# Fitting a minibinder to IrtA

How can a small protein cover an oily patch while satisfying the polar groups beside it? This site on IrtA, an iron import ATP-binding/permease protein from Actinomyces, sets phenylalanine, valine, leucine and methionine next to glutamines and arginines. Burying the first kind is generally favorable, while burying the second calls for hydrogen-bond partners.

Target sequence: MGRGFQGAVLKMLRAPEHELAIIKAREAPPYTELTVQCPSLLGPGTNLPPTSWVRMWIPEGGREHQRAYTLTCLDREAATAQILVLHHDPAGPASRWALRAEPGSSVSVQLLGGTSYRTPADGDRMLLVGDLASAPAIAEAVEAAPPGCTVEVVMLAHADDWLPRASRPHRMSLVDPEAAEAVVLEEVDGAIGATARGGAPDWTWVALEMRLNRAVRRHLVSSGLERRSIQHQAYWVRGRAMGTTSSASSPR

Starting 68-residue minibinder: MTEEELDKKLEEFVSKKVGVSQEEIKKISKEIIKILKEFSKSNEEIIEYITFQLASILGDIFVDVLEE

Backbone model:
Amino acid sequence: MGRGFQGAVLKMLRAPEHELAIIKAREAPPYTELTVQCPSLLGPGTNLPPTSWVRMWIPEGGREHQRAYTLTCLDREAATAQILVLHHDPAGPASRWALRAEPGSSVSVQLLGGTSYRTPADGDRMLLVGDLASAPAIAEAVEAAPPGCTVEVVMLAHADDWLPRASRPHRMSLVDPEAAEAVVLEEVDGAIGATARGGAPDWTWVALEMRLNRAVRRHLVSSGLERRSIQHQAYWVRGRAMGTTSSASSPR
Amino acid sequence: MTEEELDKKLEEFVSKKVGVSQEEIKKISKEIIKILKEFSKSNEEIIEYITFQLASILGDIFVDVLEE
Repeated sequence: MGRGFQGAVLKMLRAPEHELAIIKAREAPPYTELTVQCPSLLGPGTNLPPTSWVRMWIPEGGREHQRAYTLTCLDREAATAQILVLHHDPAGPASRWALRAEPGSSVSVQLLGGTSYRTPADGDRMLLVGDLASAPAIAEAVEAAPPGCTVEVVMLAHADDWLPRASRPHRMSLVDPEAAEAVVLEEVDGAIGATARGGAPDWTWVALEMRLNRAVRRHLVSSGLERRSIQHQAYWVRGRAMGTTSSASSPR
Repeated sequence: MTEEELDKKLEEFVSKKVGVSQEEIKKISKEIIKILKEFSKSNEEIIEYITFQLASILGDIFVDVLEE
């Protein structure tokens, strides 16, 4: 099965390949929750900080499609984790595959490029900005936050969207996923105010659609945040993502 | 050129490279950008394609080269 340009790049960089065994599949709309097992990747010894993600190879139509997904709920002794596959309409290759995933089947993944995650210092004022595609990573980062941290989340989601939970205290501000860029930036400014008792956030993490992700990052720098304090990664690209027409969008 | 033709051309170029150094990665990234410029004259469209295809594998290097 062909992996194209993406596969050639990972091969050039010697990205390790693993097989995730599916041991459970559960519907948790707008996601499918997969429980996976992989001793070589998820067992002790592999460095997998919060927000770590893998590049999954989905076979469909005589080729393999690469999609990246966050590893959540890692259990190093059982060598298990969960993956939340976000669904959208119309479905993409990963969405279709996840809906048919059965215990006993497997999927190939590669680990390369990872998270820009930097462990927060205790007492840090943390700001995270994301959407349904990055919500699993945000939940992992919030859950891992040191107890003295203050945590503010700006989440592009509808009020009735199900979101992965973190038991760690935090504030979450919802923004309409279709809101204009200026509206998102205003909500980010409000959250900055909420984290800052006389100062800017110490730790920021931004993962959105490519164009908005760049806009938020530029805005934070313009607002005086140090570039090194801003961890950022585009999770998907509107309009072109997932090989769709202009009328469809698919978060990663 | 179509995106399918672009993908095939990029795949063929890259498939000859295995186990390269960081210096070689930067050089290879410049050649990849030359091929992408045959597809589009828009830096924004090139960044969009790279973001979609590579999920930030080489993103920082590509942005640096495009902004030179």

All structures and binding outcomes here are computed, not measured. Each mutant is made from the best design so far and compared with it, and every edit is in the binder.

## Mutant 1

Problem. Binder Ile47, in helix 3, only grazes target Met210 and Arg214. Is predicted binding tighter or looser after Ile47→Val?

Solution. Neither, really, so the edit is not kept. Val47 has no lasting target contact, and the pose shifts, bringing binder Asp7 against target Gly4 and Phe5. The original grazing contacts probably contribute little.

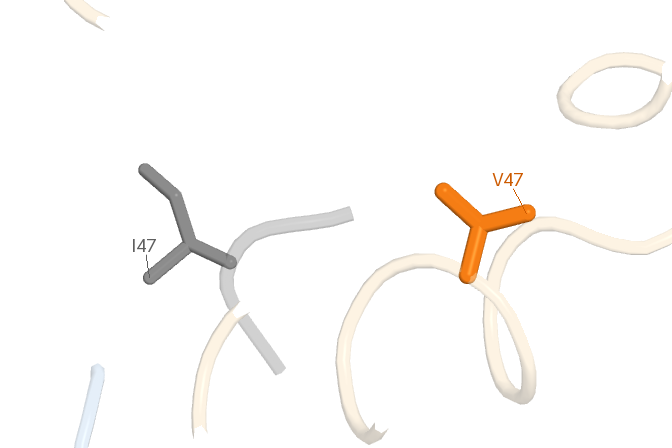
Ile47→Val, with the old binder overlaid on the new pose, shows the old side chain in gray and the new in orange, while target residues, blue in other close-ups, are too distant to appear. The close-ups each come from a single predicted structure, whose polar contacts are dashed; a bond that most other predictions lack is treated as absent in the text.

## Mutant 2

Problem. Binder Ile32, in helix 2, rests against target Phe5. Evaluate Ile32→Leu: is predicted binding better, worse or equivalent?

Solution. Worse, so Ile32 stays. Leu32 still meets Phe5, but the binder moves, and its Ile50 gains contact with that ring while its Gln53 loses it. Moving the side chain's branch point may disturb the surrounding fit.

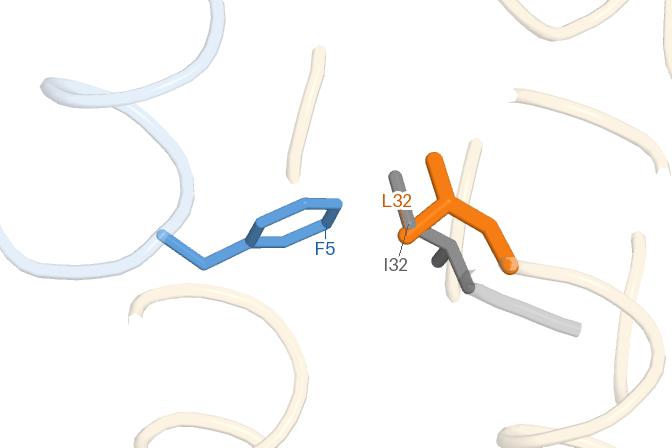
Ile32→Leu with target Phe5.

## Mutant 3

Problem. Binder Leu10, in helix 1, also touches target Phe5. Following Leu10→Gly, how does modelled binding compare with that of the best design so far?

Solution. It is far worse, and Leu10 stays. The mutant cannot be placed reliably on the target. Glycine removes a hydrophobic side chain and tends to destabilize helices, and either effect could be responsible.

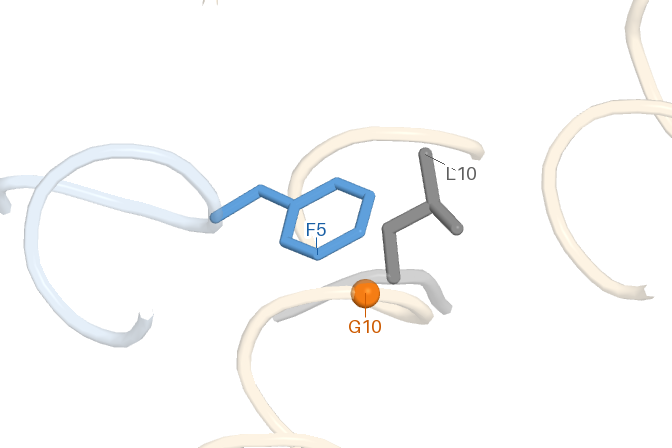
Leu10→Gly with target Phe5.

## Mutant 4

Problem. Binder Glu11, in helix 1, lies against target Gly4. Does Glu11→Tyr leave predicted binding better or worse?

Solution. Neither; it looks about equal, and Glu11 stays. In a shifted pose, Tyr11 touches target Gly4, Phe5 and Ala8. The contacts do not explain why this wider coverage brings no benefit.

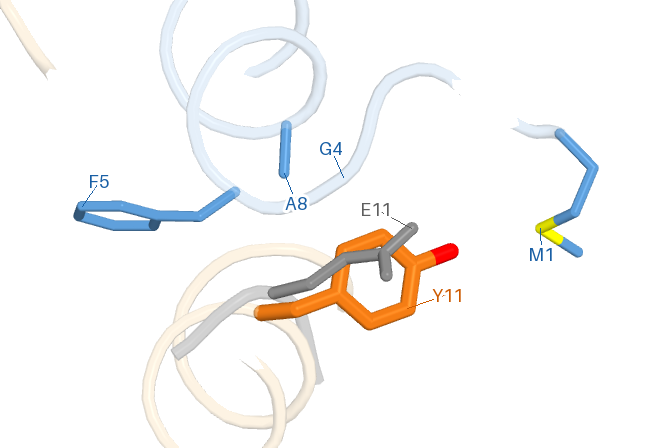
Glu11→Tyr with target Met1, Gly4, Phe5 and Ala8.

## Mutant 5

Problem. Binder Lys17, in a loop, leans on target Met12. Is the Lys17→Met mutant expected to gain or lose affinity?

Solution. It loses predicted affinity and is dropped. Met17 still touches target Met12, but the pose changes and binder Ile57 parts from target Val9. The cost may therefore arise away from the edit.

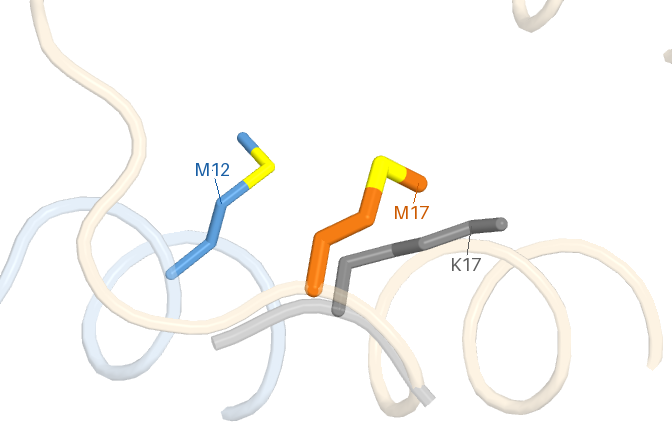
Lys17→Met with target Met12.

## Mutant 6

Problem. Binder Leu10 presents an aliphatic side chain to target Phe5. Is computed binding tighter or looser after Leu10→Phe?

Solution. Much looser, so leucine stays. No trustworthy pose emerges. Since both glycine and a bulky ring fare badly, this helix 1 position probably needs something close to leucine's size and shape.

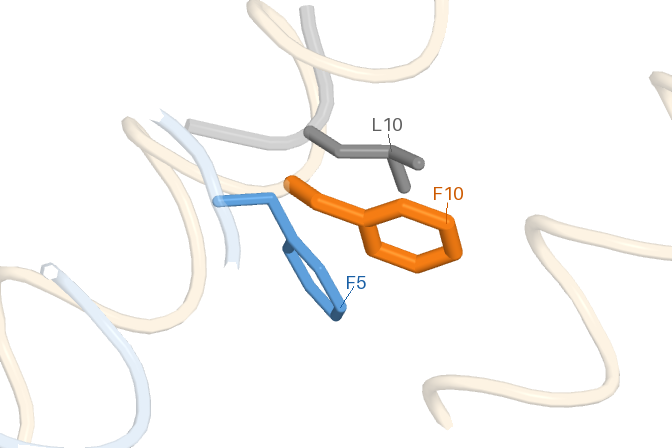
Leu10→Phe with target Phe5.

## Mutant 7

Problem. Binder Asp7, in helix 1, hydrogen-bonds to the backbone of target Phe5. Binder Gln53, in helix 3, touches target Phe5 and Gln6, and its backbone hydrogen-bonds to the latter. Evaluate Asp7→Arg with Gln53→Glu: better, worse or equivalent in predicted binding?

Solution. Far worse, and neither edit is kept. There is no dependable pose to inspect. Reversing the charge at position 7 could break its hydrogen bond, but the two edits' effects cannot be separated here.

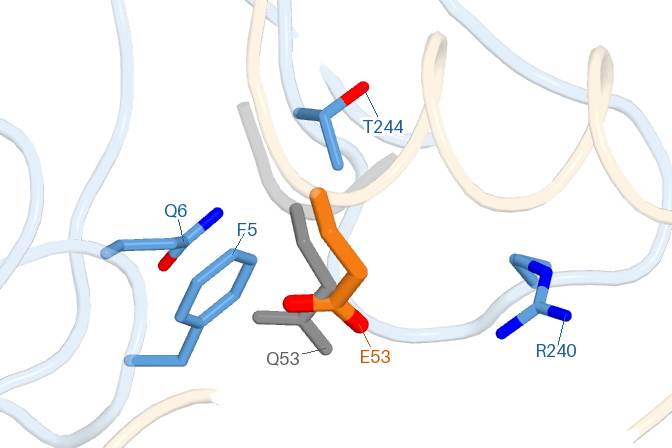
Gln53→Glu with target Phe5, Gln6, Arg240 and Thr244.

## Mutant 8

Problem. Binder Lys17 touches target Met12, while binder Ile50, in helix 3, has no stable target contact. Following Lys17→His and Ile50→Tyr, how does the mutant compare with the best design so far?

Solution. It is predicted to bind better, and both edits carry forward. His17 stays on target Met12, and Tyr50 reaches target Phe5. As the pose shifts, binder Val18 meets target Arg14, and binder Tyr49 meets target Val237 and Arg240. Binder Thr51, Gln53 and Ile57 leave target Met210, Phe5 and Leu10, respectively. The new aromatic contact plausibly helps, but neither edit can be credited alone.

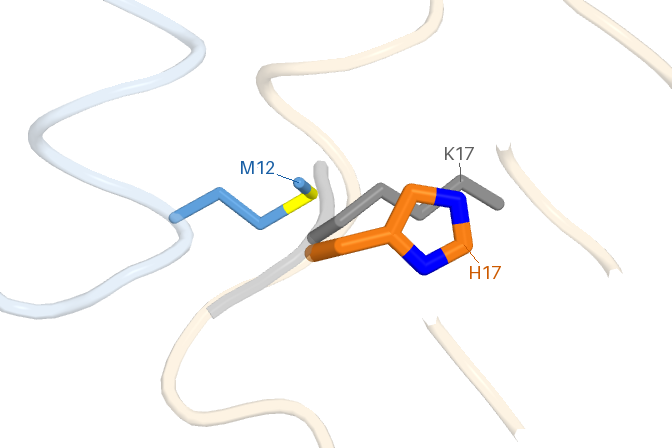
Lys17→His with target Met12.

## Mutant 9

Problem. Binder Ile47, in helix 3, now has no persistent target contact. Does Ile47→Val leave modelled binding better or worse in this setting?

Solution. Better, and Val47 carries forward. Valine makes no lasting contact either, and binder Tyr49 loses a hydrogen bond to the backbone of target Ser246, so the contacts do not explain the gain. The same edit is neutral in Mutant 1, which suggests that its value depends on the surrounding sequence.

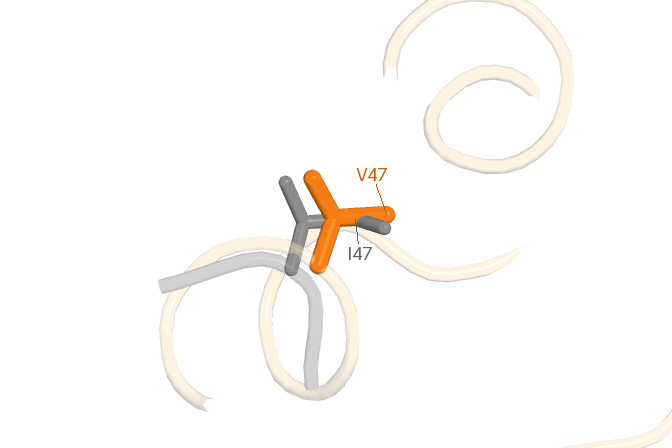
Ile47→Val, with no target residue near enough to draw.

## Mutant 10

Problem. In helix 3, binder Tyr50 touches target Phe5, and binder Ile57 sits among target Gln6, Val9, Arg55 and Leu112. Does Tyr50→Phe with Ile57→Asn gain or lose predicted affinity?

Solution. It loses, and both edits are dropped. Phe50 still touches target Phe5, now joined by binder Ile32. Asn57 hydrogen-bonds to target Gln6 and Arg55 and touches Val9 and Leu10, while binder Ser56 loses its hydrogen bond to Arg55. The new bonds may not repay the loss of hydrophobic bulk, though the missing hydroxyl at position 50 could also matter.

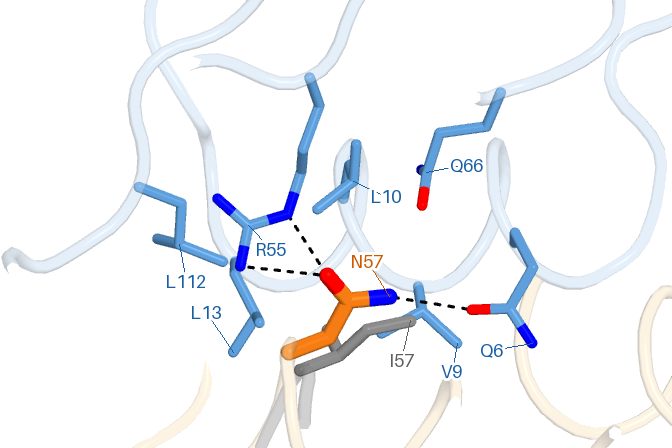
Ile57→Asn with target residues including Gln6, Val9, Leu10, Arg55 and Leu112.

## Mutant 11

Problem. Binder Tyr50 rests on target Phe5, and binder Gln53 touches and hydrogen-bonds to target Gln6. Is predicted binding tighter or looser after Tyr50→Phe and Gln53→Glu?

Solution. Much looser, and neither is kept. Glu53 retains the Gln6 contacts and adds a salt bridge to target Arg240, but the pose shifts and Phe50 has no stable contact. Binder Tyr49, Phe52 and Ser56 lose interactions with target Val237, Met210 and Arg55, respectively. These losses apparently outweigh the salt bridge and new packing by binder Ile32 and Leu54.

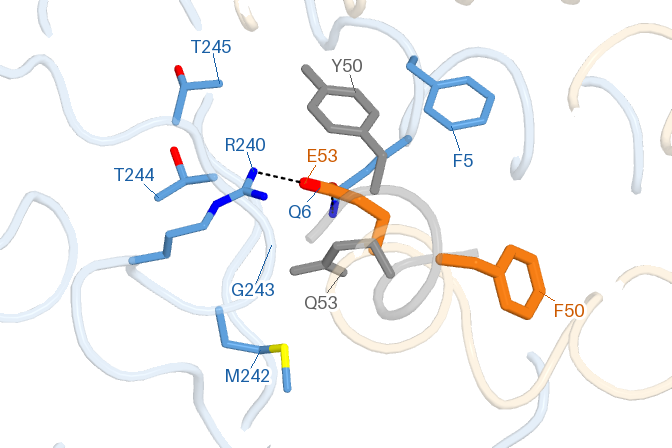
Gln53→Glu and Tyr50→Phe with target residues including Phe5, Gln6 and Arg240.

## Mutant 12

Problem. Binder Gln53 hydrogen-bonds to target Gln6, and its helix 3 neighbor Leu54 touches target Phe5. Evaluate Gln53→His with Leu54→Phe: is the modelled binder better, worse or equivalent?

Solution. Far worse, so both are dropped. His53 touches target Phe5 and Met242 instead of Gln6, and Phe54 meets target Phe5 and Val9. Binder Asp7 loses its bond to the target backbone, and binder Tyr49 leaves target Val237. Two new rings may crowd Phe5, which would account for an accompanying shift in pose.

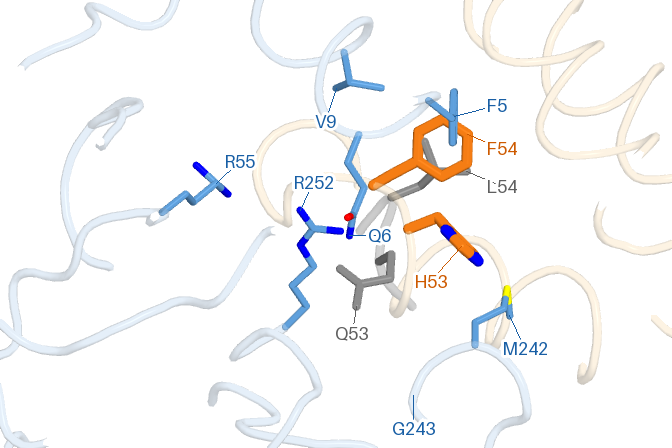
Gln53→His and Leu54→Phe with target residues including Phe5, Gln6, Val9 and Met242.

## Mutant 13

Problem. Binder Val14, in helix 1, contacts target Phe5, Ala8, Val9 and Met12, while binder Gln53 hydrogen-bonds to target Gln6. Following Val14→Leu and Gln53→Glu, how does predicted binding compare with that of the best design so far?

Solution. It is comparable, and neither edit is adopted. Leu14 keeps all those contacts except Phe5, which Glu53 now touches in place of Gln6. Binder Glu11 leaves Phe5, and the backbone of binder Ser56 loses its bond to target Arg55. Glu53 seems tolerable here, so it may not alone explain Mutants 7 and 11.

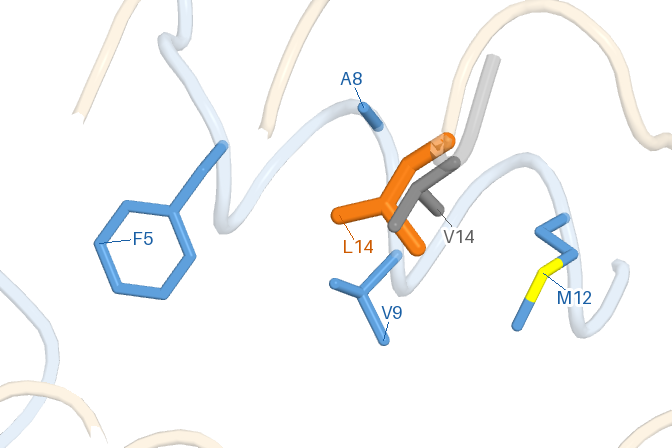
Val14→Leu with target Phe5, Ala8, Val9 and Met12.

## Mutant 14

Problem. Binder Gln53 lies against target Gln6 and hydrogen-bonds to it. Does Gln53→Tyr leave predicted binding better or worse?

Solution. Better, and Tyr53 is kept. Tyrosine touches target Gln6 and Gln66 and hydrogen-bonds to Gln66, although binder Ile57 and Leu58 leave target Gln6 and Val9, respectively. A long ring with a polar tip probably suits these glutamines, offering both a packing surface and a bonding partner.

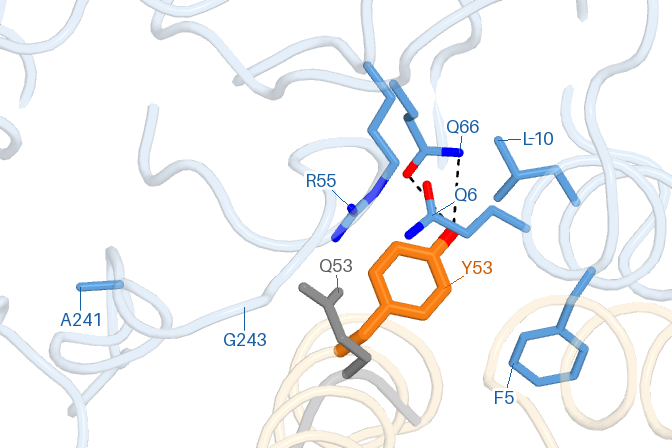
Gln53→Tyr with target residues including Phe5, Gln6, Arg55 and Gln66.

## Mutant 15

Problem. Binder Gly19, in a loop, shares a backbone-to-backbone hydrogen bond with target Met12. Binder Phe52, in helix 3, covers target Met210, Ala234 and Val237. Is the mutant with Gly19→Met and Phe52→Asp expected to gain or lose affinity?

Solution. It loses predicted affinity, and neither edit is kept. Met19 touches target Arg14 but lacks the backbone bond, Asp52 retains only the Met210 contact, and binder Ile57 leaves target Leu112. Both losing that bond and putting a charge beside an oily patch could be costly, so neither edit can be blamed alone.

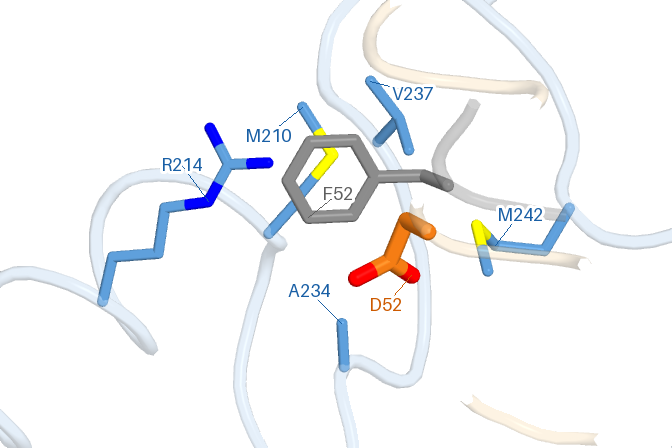
Phe52→Asp with target Met210, Arg214, Ala234, Val237 and Met242.

## What the predictions favor

Mutant 14 is the best design overall, with far better predicted binding than the start and a confidently modelled interface. It carries Lys17→His, Ile47→Val, Ile50→Tyr and Gln53→Tyr.

Final sequence: MTEEELDKKLEEFVSKHVGVSQEEIKKISKEIIKILKEFSKSNEEIVEYYTFYLASILGDIFVDVLEE

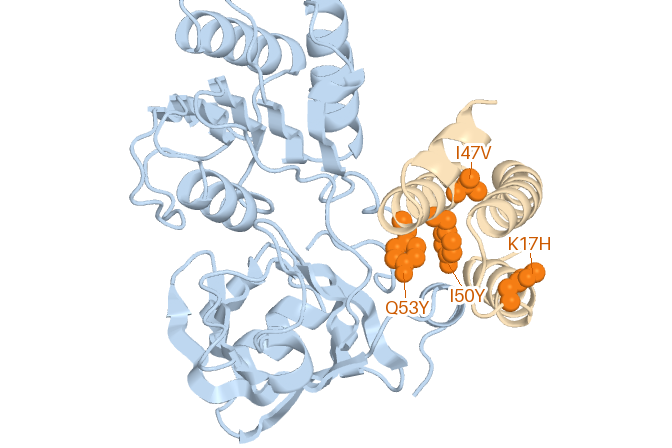
The final complex shows the target in pale blue and the binder in pale orange, with side chains that differ from the start as orange spheres.

The predictions favor a fitted hydrophobic cover for target Phe5, supplied by binder Leu10, Val14, Tyr50 and Leu54. Binder Ile57 extends it over target Val9, Leu10, Leu13 and Leu112. Tyrosine is favored at binder position 53, His17 and Tyr50 as a pair, and Val47 only once that pair is present.

Around this core, binder Gly19 and target Met12 share a backbone hydrogen bond, binder Phe52 covers target Met210, Ala234 and Val237, and binder Asp7 and Ser56 hydrogen-bond to the target's Phe5 backbone and Arg55. Binder Glu3 and Glu48 pair with target Arg240 and Arg211.

The predictions disfavor glycine or phenylalanine at binder position 10, methionine at 17 and leucine at 32. Paired edits suggest, less certainly, avoiding arginine at 7, methionine at 19, phenylalanine at 50 or 54, and small polar residues at 52 or 57.